# A nanobody against a DUF6894 domain

The site on this DUF6894 domain-containing protein from Pseudomonadota posed a problem of mixed chemistry. Its helices, strands and loops placed nonpolar side chains close to acidic and basic ones, so a binder had to cover greasy surface while leaving the charges either paired or in water.

Target sequence: MPRYFFHTQIGEDVISDPTGIELRDPDAAWEAARETIRAALRHPQDQARLMTACLVVADADGEVVLEFPFSEAVALPADGTPTRH

Starting nanobody: QVQLVESGGGLVQPGGSLRLSCAASGSISSIDAVGWYRQAPGKQRELVAHIIGDDLTRYADSVKGRFTISRDNAKNTVYLQMNSLKPEDTAVYYCNEPSVQQLLGGLGGRPSPGSWGQGTQVTVSS

Predicted starting complex, target first:
């Protein structure tokens, strides 16, 4: 299975994910990004800072496969259906 | 606050198996991520595995392929199945909620300075 790496950009800082997770495809990577962001945002002391952050998901070749703003994860339904506004 | 309590440690021979349990005092579903840590004498506590949600798992290279973290919401418990145990796995094992840095930084990042339970001793000795 492909391995995806979930890096977080917060302002000028980057929190790197050197471990990654093996996932079947980019759709699974999208769901993993959403779950990761929601888990992080449950820490209320960090919410304000994290709401300006973006999760940048790369594959093993270093190619960015998606960018997921933390603010967009709170706007999504629990089942992962995208919301358009 | 939800408290996490470790159990299931013991003495085992090399090549043996143990399953550790991390039981929650409240609903485990209110915690999105759980990590298993270990601390050998004279060493720093290290994060060896975490689970985000039900199935997003990461493992340290030293335990990959031998340890499996899983979550059972019906039993309000997170497990660490440890197979092919080595003397180097001897440590006190702890479960805790990862810090935001550890959650976002794979298994890297600084742990929260918060409180830790008593842990459960795992000893691998011939």
């Amino acid at each position: 299975m492909p391995r995806y790496f979930f890096h977080t950009q917060i302002g000028e800082d980057v929190i790197s994910d050197p471990t990654g997770i093996e996932l079947r495809d980019p759709d699974a990577a999208w769901e993993a990004a959403r779950e990761t962001i929601r888990a992080a945002l449950r820490h209320p002391q960090d919410q304000a800072r994290l709401m300006t952050a973006c999760l940048v998901v790369a594959d093993a070749d270093g190619e960015v496969v998606l960018e997921f703003p933390f603010s967009e994860a709170v706007a999504l339904p629990a089942d992962g259906t995208p919301t358009r506004h | 606050q939800v408290q996490l309590v470790e159990s299931g440690g013991g003495l085992v021979q090399p090549g043996g198996s143990l399953r550790l349990s991390c039981a929650a005092s409240g609903s485990i579903s209110s915690i999105d991520a759980v990590g298993w840590y270990r601390q050998a004498p004279g060493k720093q506590r290290e994060l060896v595995a975490h689970i985000i949600g039900d199935d997003l798992t990461r493992y340290a290279d030293s335990v990959k392929g031998r340890f499996t973290i899983s979550r059972d919401n019906a039993k309000n418990t997170v497990y660490l199945q440890m197979n092919s145990l080595k003397p180097e796995d001897t440590a006190v094992y702890y479960c805790n909620e990862p810090s935001v840095q550890q959650l976002l930084g794979g298994l890297g990042g600084r742990p929260s300075p918060g409180s830790w339970g008593q842990g459960t001793q795992v000893t691998v000795s011939s």

All structures and effects described here came from computation, and none was measured experimentally. Residues are numbered sequentially along each chain, without an antibody numbering scheme. Each round mutated the current lead, the best nanobody up to that point, and was judged against it.

## CDR1 and CDR3 along the helix

Round 1 combined D32Y, P98V and V100L. The binder's Asp32 had rested on target Ala39 and formed a salt bridge with Arg42, while its Pro98 grazed target His43 and its Val100 lay against target His43 and Asp46. For this binder, the combination was predicted to hinder binding, and it was dropped. Tyr32 traded the salt bridge for a hydrogen bond to target Glu35 and added packing against Arg38. Val98 made no lasting contact, and Leu100 left target His43 while reaching Ala40 and Leu50. The new contacts apparently did not repay the losses, though no single mutation could be blamed.

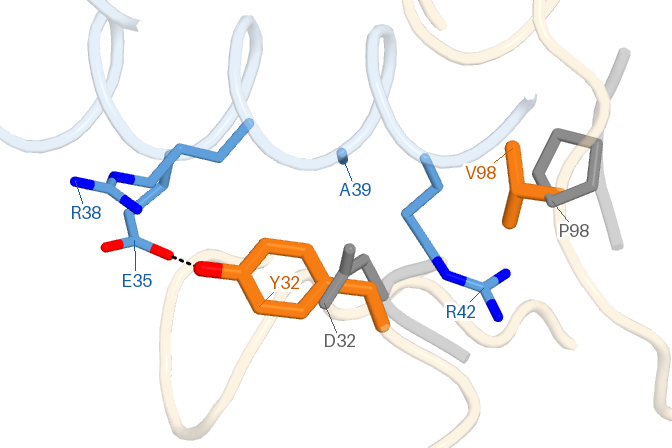
D32Y and P98V near target Glu35, Arg38, Ala39 and Arg42, with old side chains gray, new ones orange and target residues blue. Here and below, any dashes link polar atoms that lie close in one sampled model; the text counts only contacts that most of the models share.

## The CDR2 edge

Round 2 made T57V, at a threonine that only brushed target Ile21. The predicted effect on binding was a probable improvement, and the variant became the current lead. Val57 lightly touched target Gly20 and Ile21. Exchanging a hydroxyl for a methyl may have suited that nonpolar neighborhood, but such faint contacts explained little.

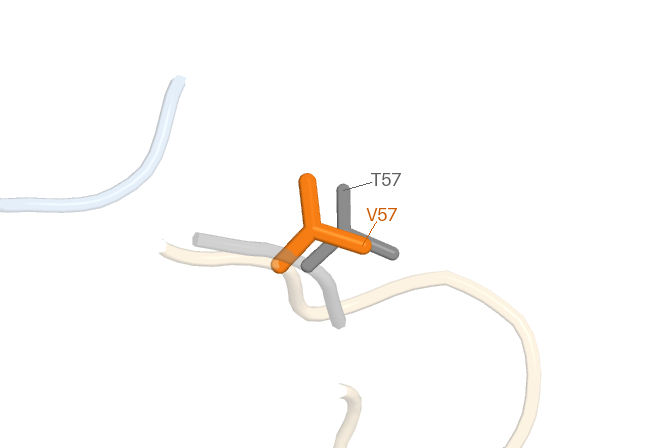
T57V, with no target residue close enough to be drawn.

## CDR3 between helix and strands

Round 3 brought S99T, L103I and R110S. The binder's Leu103 had sat on target Ala39 and Ala40, while neither its Ser99 nor its Arg110 held a steady contact. Predicted affinity increased over the current lead, and all three mutations were carried forward with T57V. Ile103 covered the same alanines, Thr99 grazed target His43, and Ser110 stayed out of contact. The binder's Val100 also gained target Ala40. The loop may have seated more snugly, but this round alone could not divide the credit.

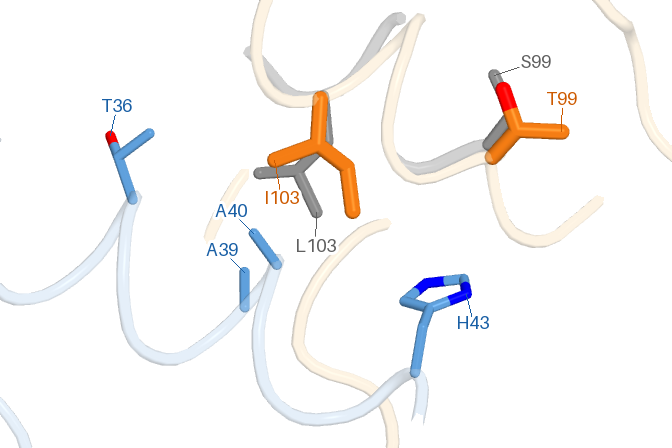
L103I and S99T beside target Thr36, Ala39, Ala40 and His43.

Round 4 tried Y59K, P98G and L104F. Tyr59 had skimmed target Thr19, Pro98 now made a backbone hydrogen bond to target His43, and Leu104 nestled among target Thr8, Ile15, Ala40 and Phe70. Set against the current lead, the variant was far inferior in predicted binding. No reliable pose emerged, so its contacts could not be read. Glycine might have loosened the loop, or the phenyl ring might have crowded the leucine's pocket.

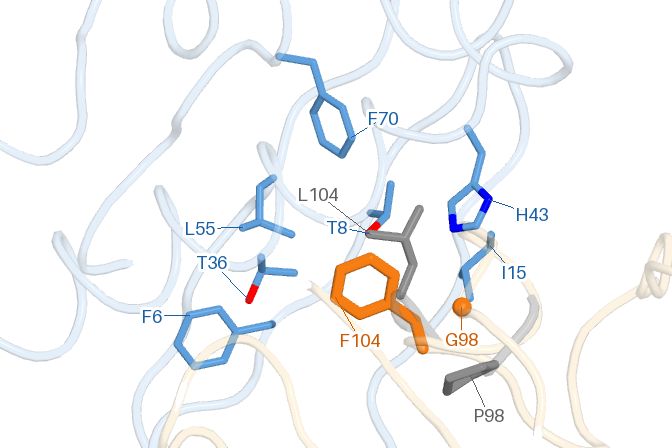
L104F and P98G with target Phe6, Thr8, Ile15, His43 and Phe70.

Round 5 joined V57Q, P98T and V100T. Val57 had brushed target Gly20 and Ile21, Pro98 had its hydrogen bond, and Val100 lay against target Ala40, His43, Asp46 and Leu50. With these in place, modelled binding was much weaker than for the current lead. Gln57 only grazed target Ile21, Thr98 lost the hydrogen bond, and Thr100 kept only target Ala40. Threonine is shaped like valine, so its polarity was a plausible cost, although the proline's rigidity was lost at the same time.

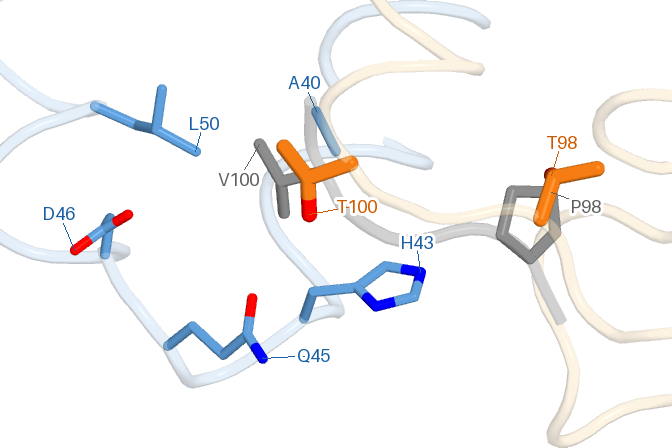
V100T and P98T near target Ala40, His43, Asp46 and Leu50.

Round 6 introduced I103S, L104R and G105S. Ile103 had covered the two target alanines, Leu104 had occupied its pocket, and Gly105 had skirted target Ile15, Ser16 and Pro18. Swapping these in was predicted to leave a far weaker binder, and it could not be placed with confidence. Replacing two nonpolar side chains with a small polar one and a charged one probably removed much of the loop's grip.

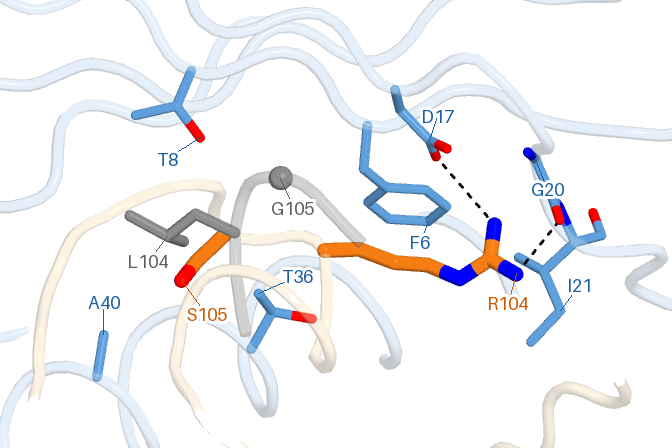
L104R and G105S with target Phe6, Thr8, Asp17 and Ala40.

Round 7 changed only the isoleucine lying on target Ala39 and Ala40, with I103Y. This mutation was predicted to hinder binding severely. Tyr103 hydrogen-bonded to the backbone of both alanines but packed only against Ala40. The binder's Asp32 and Leu107 gained hydrogen bonds to target His43 and Thr19, respectively, while its Leu104 lost target Ala40. The bulky phenol seemed to disturb nonpolar packing that was worth more than the added polar bonds.

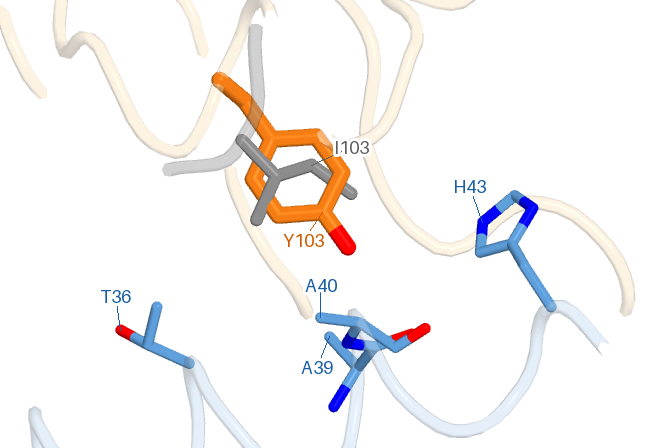
I103Y beside target Thr36, Ala39, Ala40 and His43.

## The CDR1 salt bridge

Round 8 reversed a charge with D32K, where the aspartate had touched target Ala39 and paired with Arg42. The prediction was a probable wash, and the current lead stood. Lys32 still leaned on both residues but made no salt bridge. That ion pair therefore seemed to contribute little, perhaps because water competed well for both charges.

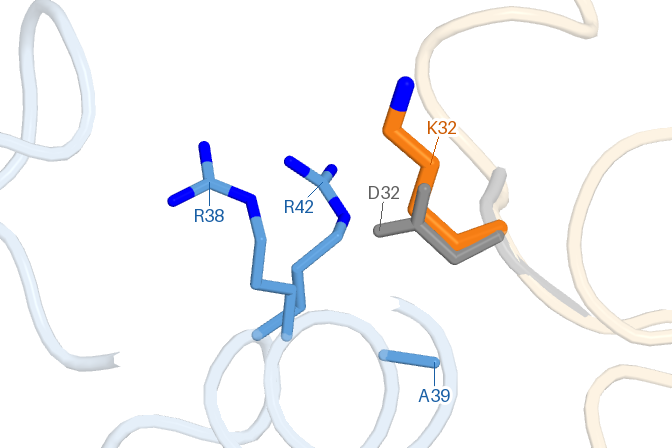
D32K near target Arg38, Ala39 and Arg42.

## The CDR3 pocket and its flanks

Round 9 combined T99S, L104N and G105R. Thr99 had grazed target His43, Leu104 had reached in toward target Phe70, and Gly105 had lain lightly by target Ile15, Ser16 and Pro18. Computed affinity decreased sharply from the current lead, and no dependable pose was found. An amide in a largely nonpolar pocket and an arginine in place of glycine were both plausible causes.

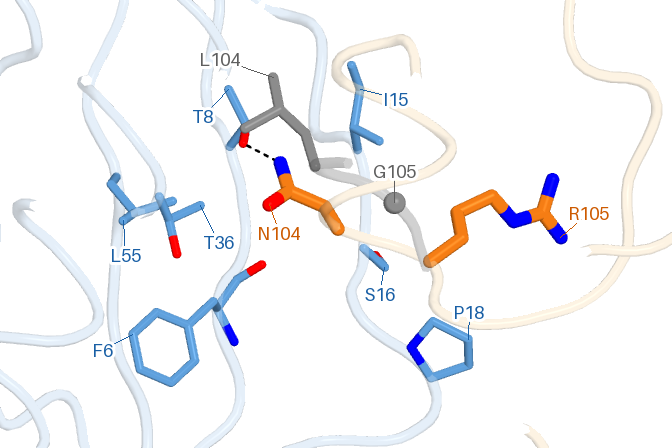
L104N and G105R with target Thr8, Ile15, Ser16 and Pro18.

Round 10 made V100K, at the valine that contacted target Ala40, His43, Asp46 and Leu50. Compared with the current lead, its predicted binding was inferior. Lys100 formed a salt bridge with target Asp46 and kept His43, but let go of Ala40 and Leu50. The ion pair apparently did not make up for valine's compact nonpolar packing.

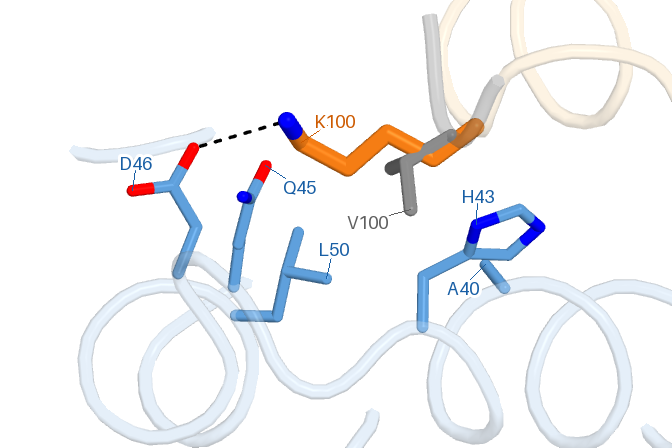
V100K among target Ala40, His43, Asp46 and Leu50.

Round 11 tried G105M, at the glycine that just reached target Ile15, Ser16 and Pro18. With methionine in place, binding was predicted to be much weaker than for the current lead. Met105 settled against target Ile15 and the binder's Ile52 gained target Glu35, but its Arg58 came off target Thr19. Changes as far away as CDR2 suggested that making room for a side chain had shifted the nanobody.

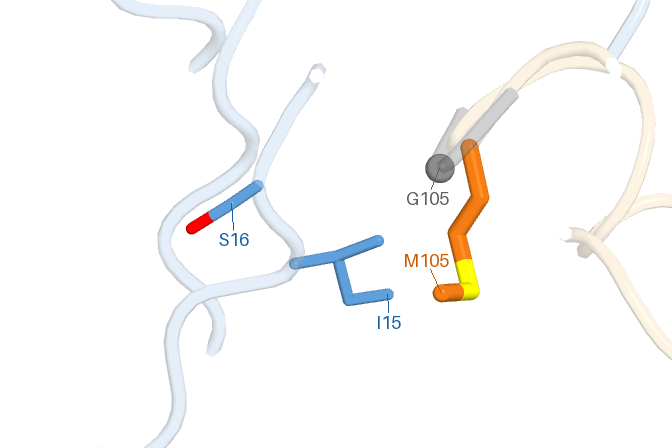
G105M beside target Ile15 and Ser16.

Round 12 tested T99L, where threonine made only glancing contact with target His43. The swap was expected to leave a weaker binder. Leu99 held no steady contact, and the variant fell behind even though the binder's Asp55 no longer sat near the like charge of target Glu35. The contacts did not explain this well; threonine may have helped shape the loop.

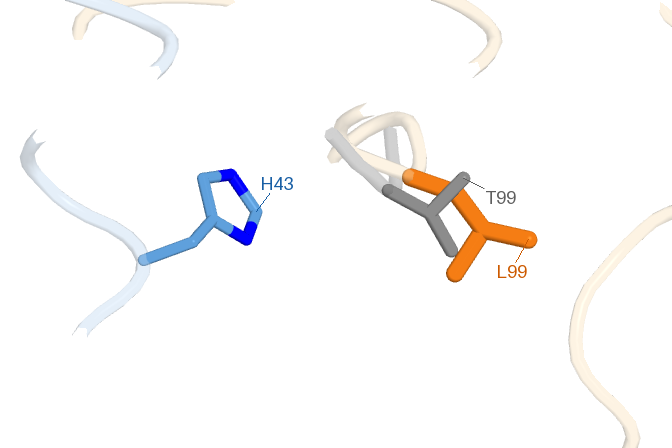
T99L with target His43.

## CDR2 and CDR3 across the site

Round 13 brought R58T, T99Q and L104V. Arg58 had formed a salt bridge with target Asp17 and lain across Thr19 and Ile21. The binder's Thr99 had grazed target His43, and its Leu104 had sat in the pocket. Together the mutations were predicted to hinder binding greatly, and the pose was uncertain. Threonine could not supply arginine's charge, and valine may have been too short for the pocket, but these effects could not be separated.

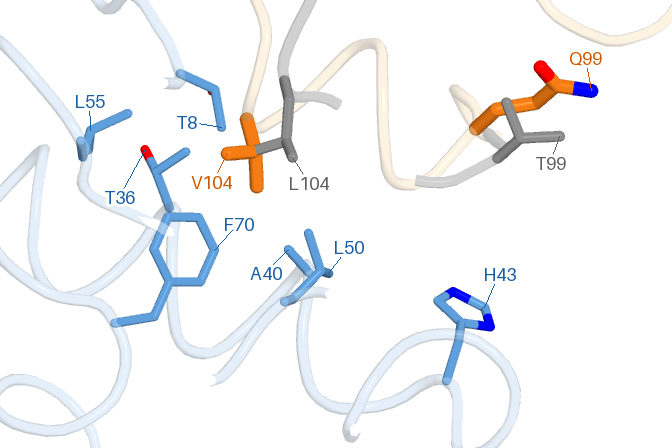
L104V and T99Q with target Thr8, Ala40, His43 and Phe70.

Round 14 made G105Y, again at the glycine skirting target Ile15, Ser16 and Pro18. The computed verdict was a probable impairment, and a large one. Tyr105 packed against target Ile15, which the binder's Leu104 lost. As with methionine, the binder's Ile52 gained target Glu35 and its Arg58 lost target Thr19. Two different bulky residues causing a similar shift suggested that there was little room here.

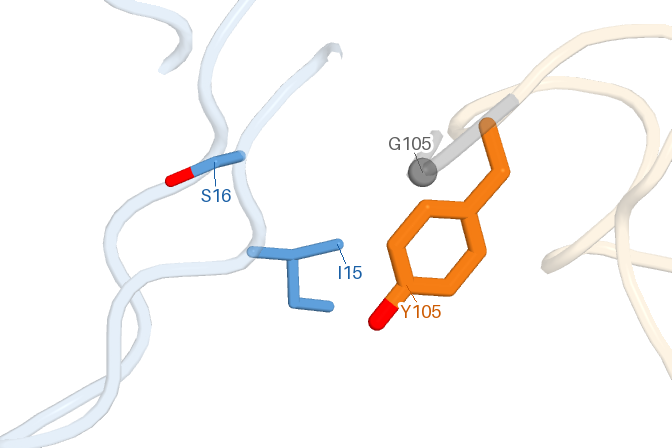
G105Y beside target Ile15 and Ser16.

Round 15 used I103L to restore the starting residue over target Ala39 and Ala40. Predicted affinity decreased relative to the current lead. Leu103 touched the same two alanines, so the difference presumably lay in finer fit, or in the way isoleucine's β-branch restricts the backbone. This reversal supported a contribution from L103I in round 3, without settling the roles of S99T and R110S.

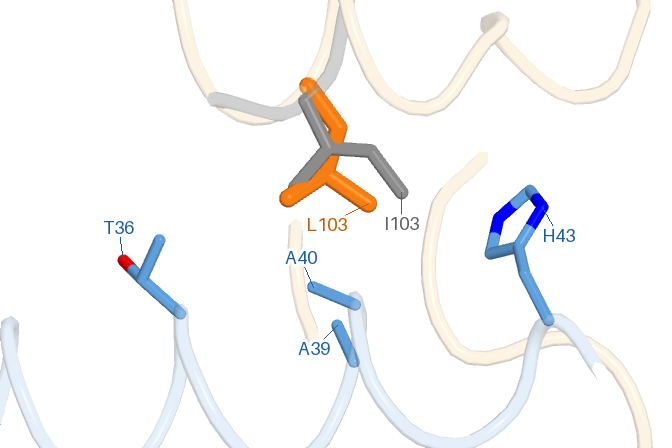
I103L near target Thr36, Ala39, Ala40 and His43.

Round 16 combined I52A, D55G and L104F. Ile52 had brushed target Glu35, Thr36 and Ala39, Asp55 had sat near the negative charge of target Glu35, and Leu104 had filled its pocket. Against the current lead, modelled binding was far inferior, with no trustworthy pose. Any relief of charge repulsion was evidently outweighed. Phenylalanine was a suspect shared with round 4, though it was accompanied by other mutations both times.

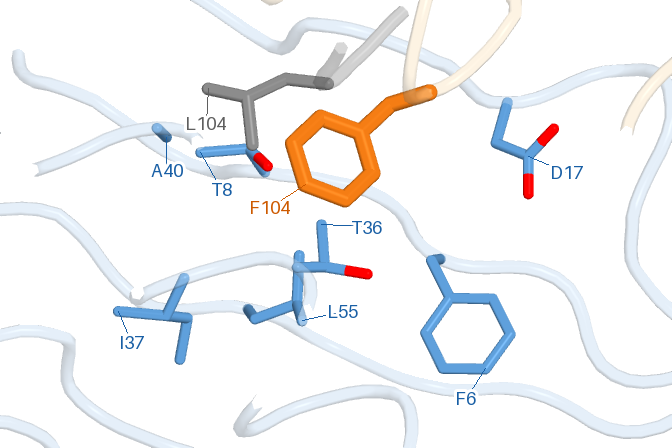
L104F, with the variant laid onto the earlier design's pose, near target Phe6, Thr8, Thr36 and Ala40.

Round 17 tried I103F, at the isoleucine covering target Ala39 and Ala40. With phenylalanine there, predicted binding was weaker than for the current lead. Phe103 kept both alanines and added target His43, but the binder's Leu104 lost target Phe70. Like tyrosine, though at less cost, the ring seemed to gain contact at its neighbor's expense.

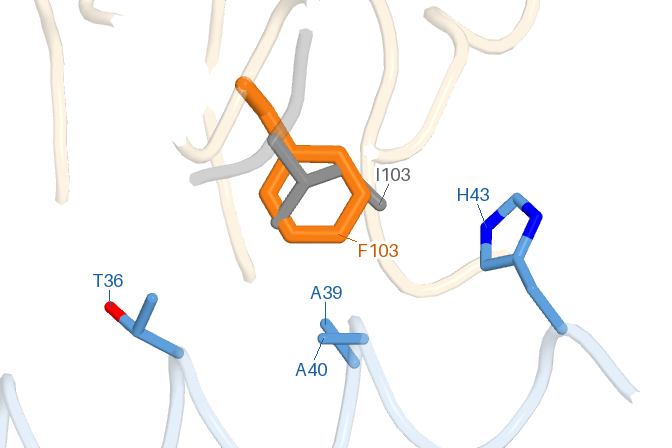
I103F beside target Thr36, Ala39, Ala40 and His43.

Round 18 joined I52R, T99L and L104M. Ile52 had lightly touched the target helix, Thr99 had grazed target His43, and Leu104 had contacted target Thr8, Ile15, Ala40 and Phe70. These swaps were predicted to leave a far weaker binder, for which no convincing pose appeared. T99L had already been costly alone, and the larger loss here probably reflected the arginine, the more flexible methionine, or both.

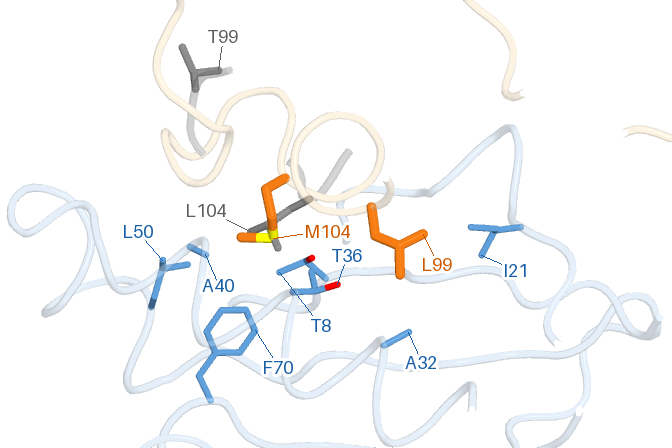
L104M and T99L with target Thr8, Thr36, Ala40 and Phe70.

## The whole interface

The best design was the lead from round 3, carrying T57V, S99T, L103I and R110S. It was predicted to bind far better than the starting nanobody, and its interface was modelled with confidence.

Final sequence: QVQLVESGGGLVQPGGSLRLSCAASGSISSIDAVGWYRQAPGKQRELVAHIIGDDLVRYADSVKGRFTISRDNAKNTVYLQMNSLKPEDTAVYYCNEPTVQQILGGLGGSPSPGSWGQGTQVTVSS

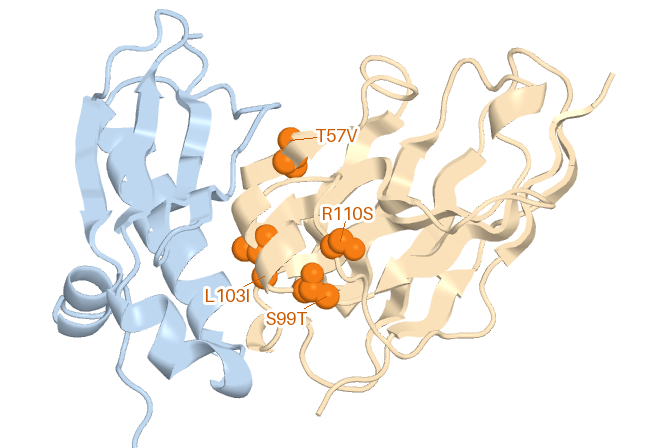
The final complex, with the target pale blue, the binder pale orange and side chains that differ from the start as orange spheres.

The predictions favored an interface carried by aliphatic side chains in CDR3: Val100 against target Ala40, His43, Asp46 and Leu50, Ile103 over target Ala39 and Ala40, and Leu104 among target Thr8, Ile15, Ala40 and Phe70. Every variant that replaced the binder's Leu104 lost a reliable pose, although that residue was never changed alone. Around this core, the binder did better with glycine than with bulky residues at 105, and with threonine than with leucine at 99. In CDR2, valine was preferred to threonine at 57.

The binder's Pro98, hydrogen-bonded to target His43, and its Arg58, paired with target Asp17, looked worth keeping, on the weaker evidence of combined mutations. Its position 32 accepted either charge. The predictions argued against aromatic rings at binder position 103, bulk at 105, lysine at 100 and, less certainly, other polar residues in the core. At this site, they favored preserving close nonpolar packing over trading it for a new hydrogen bond or salt bridge.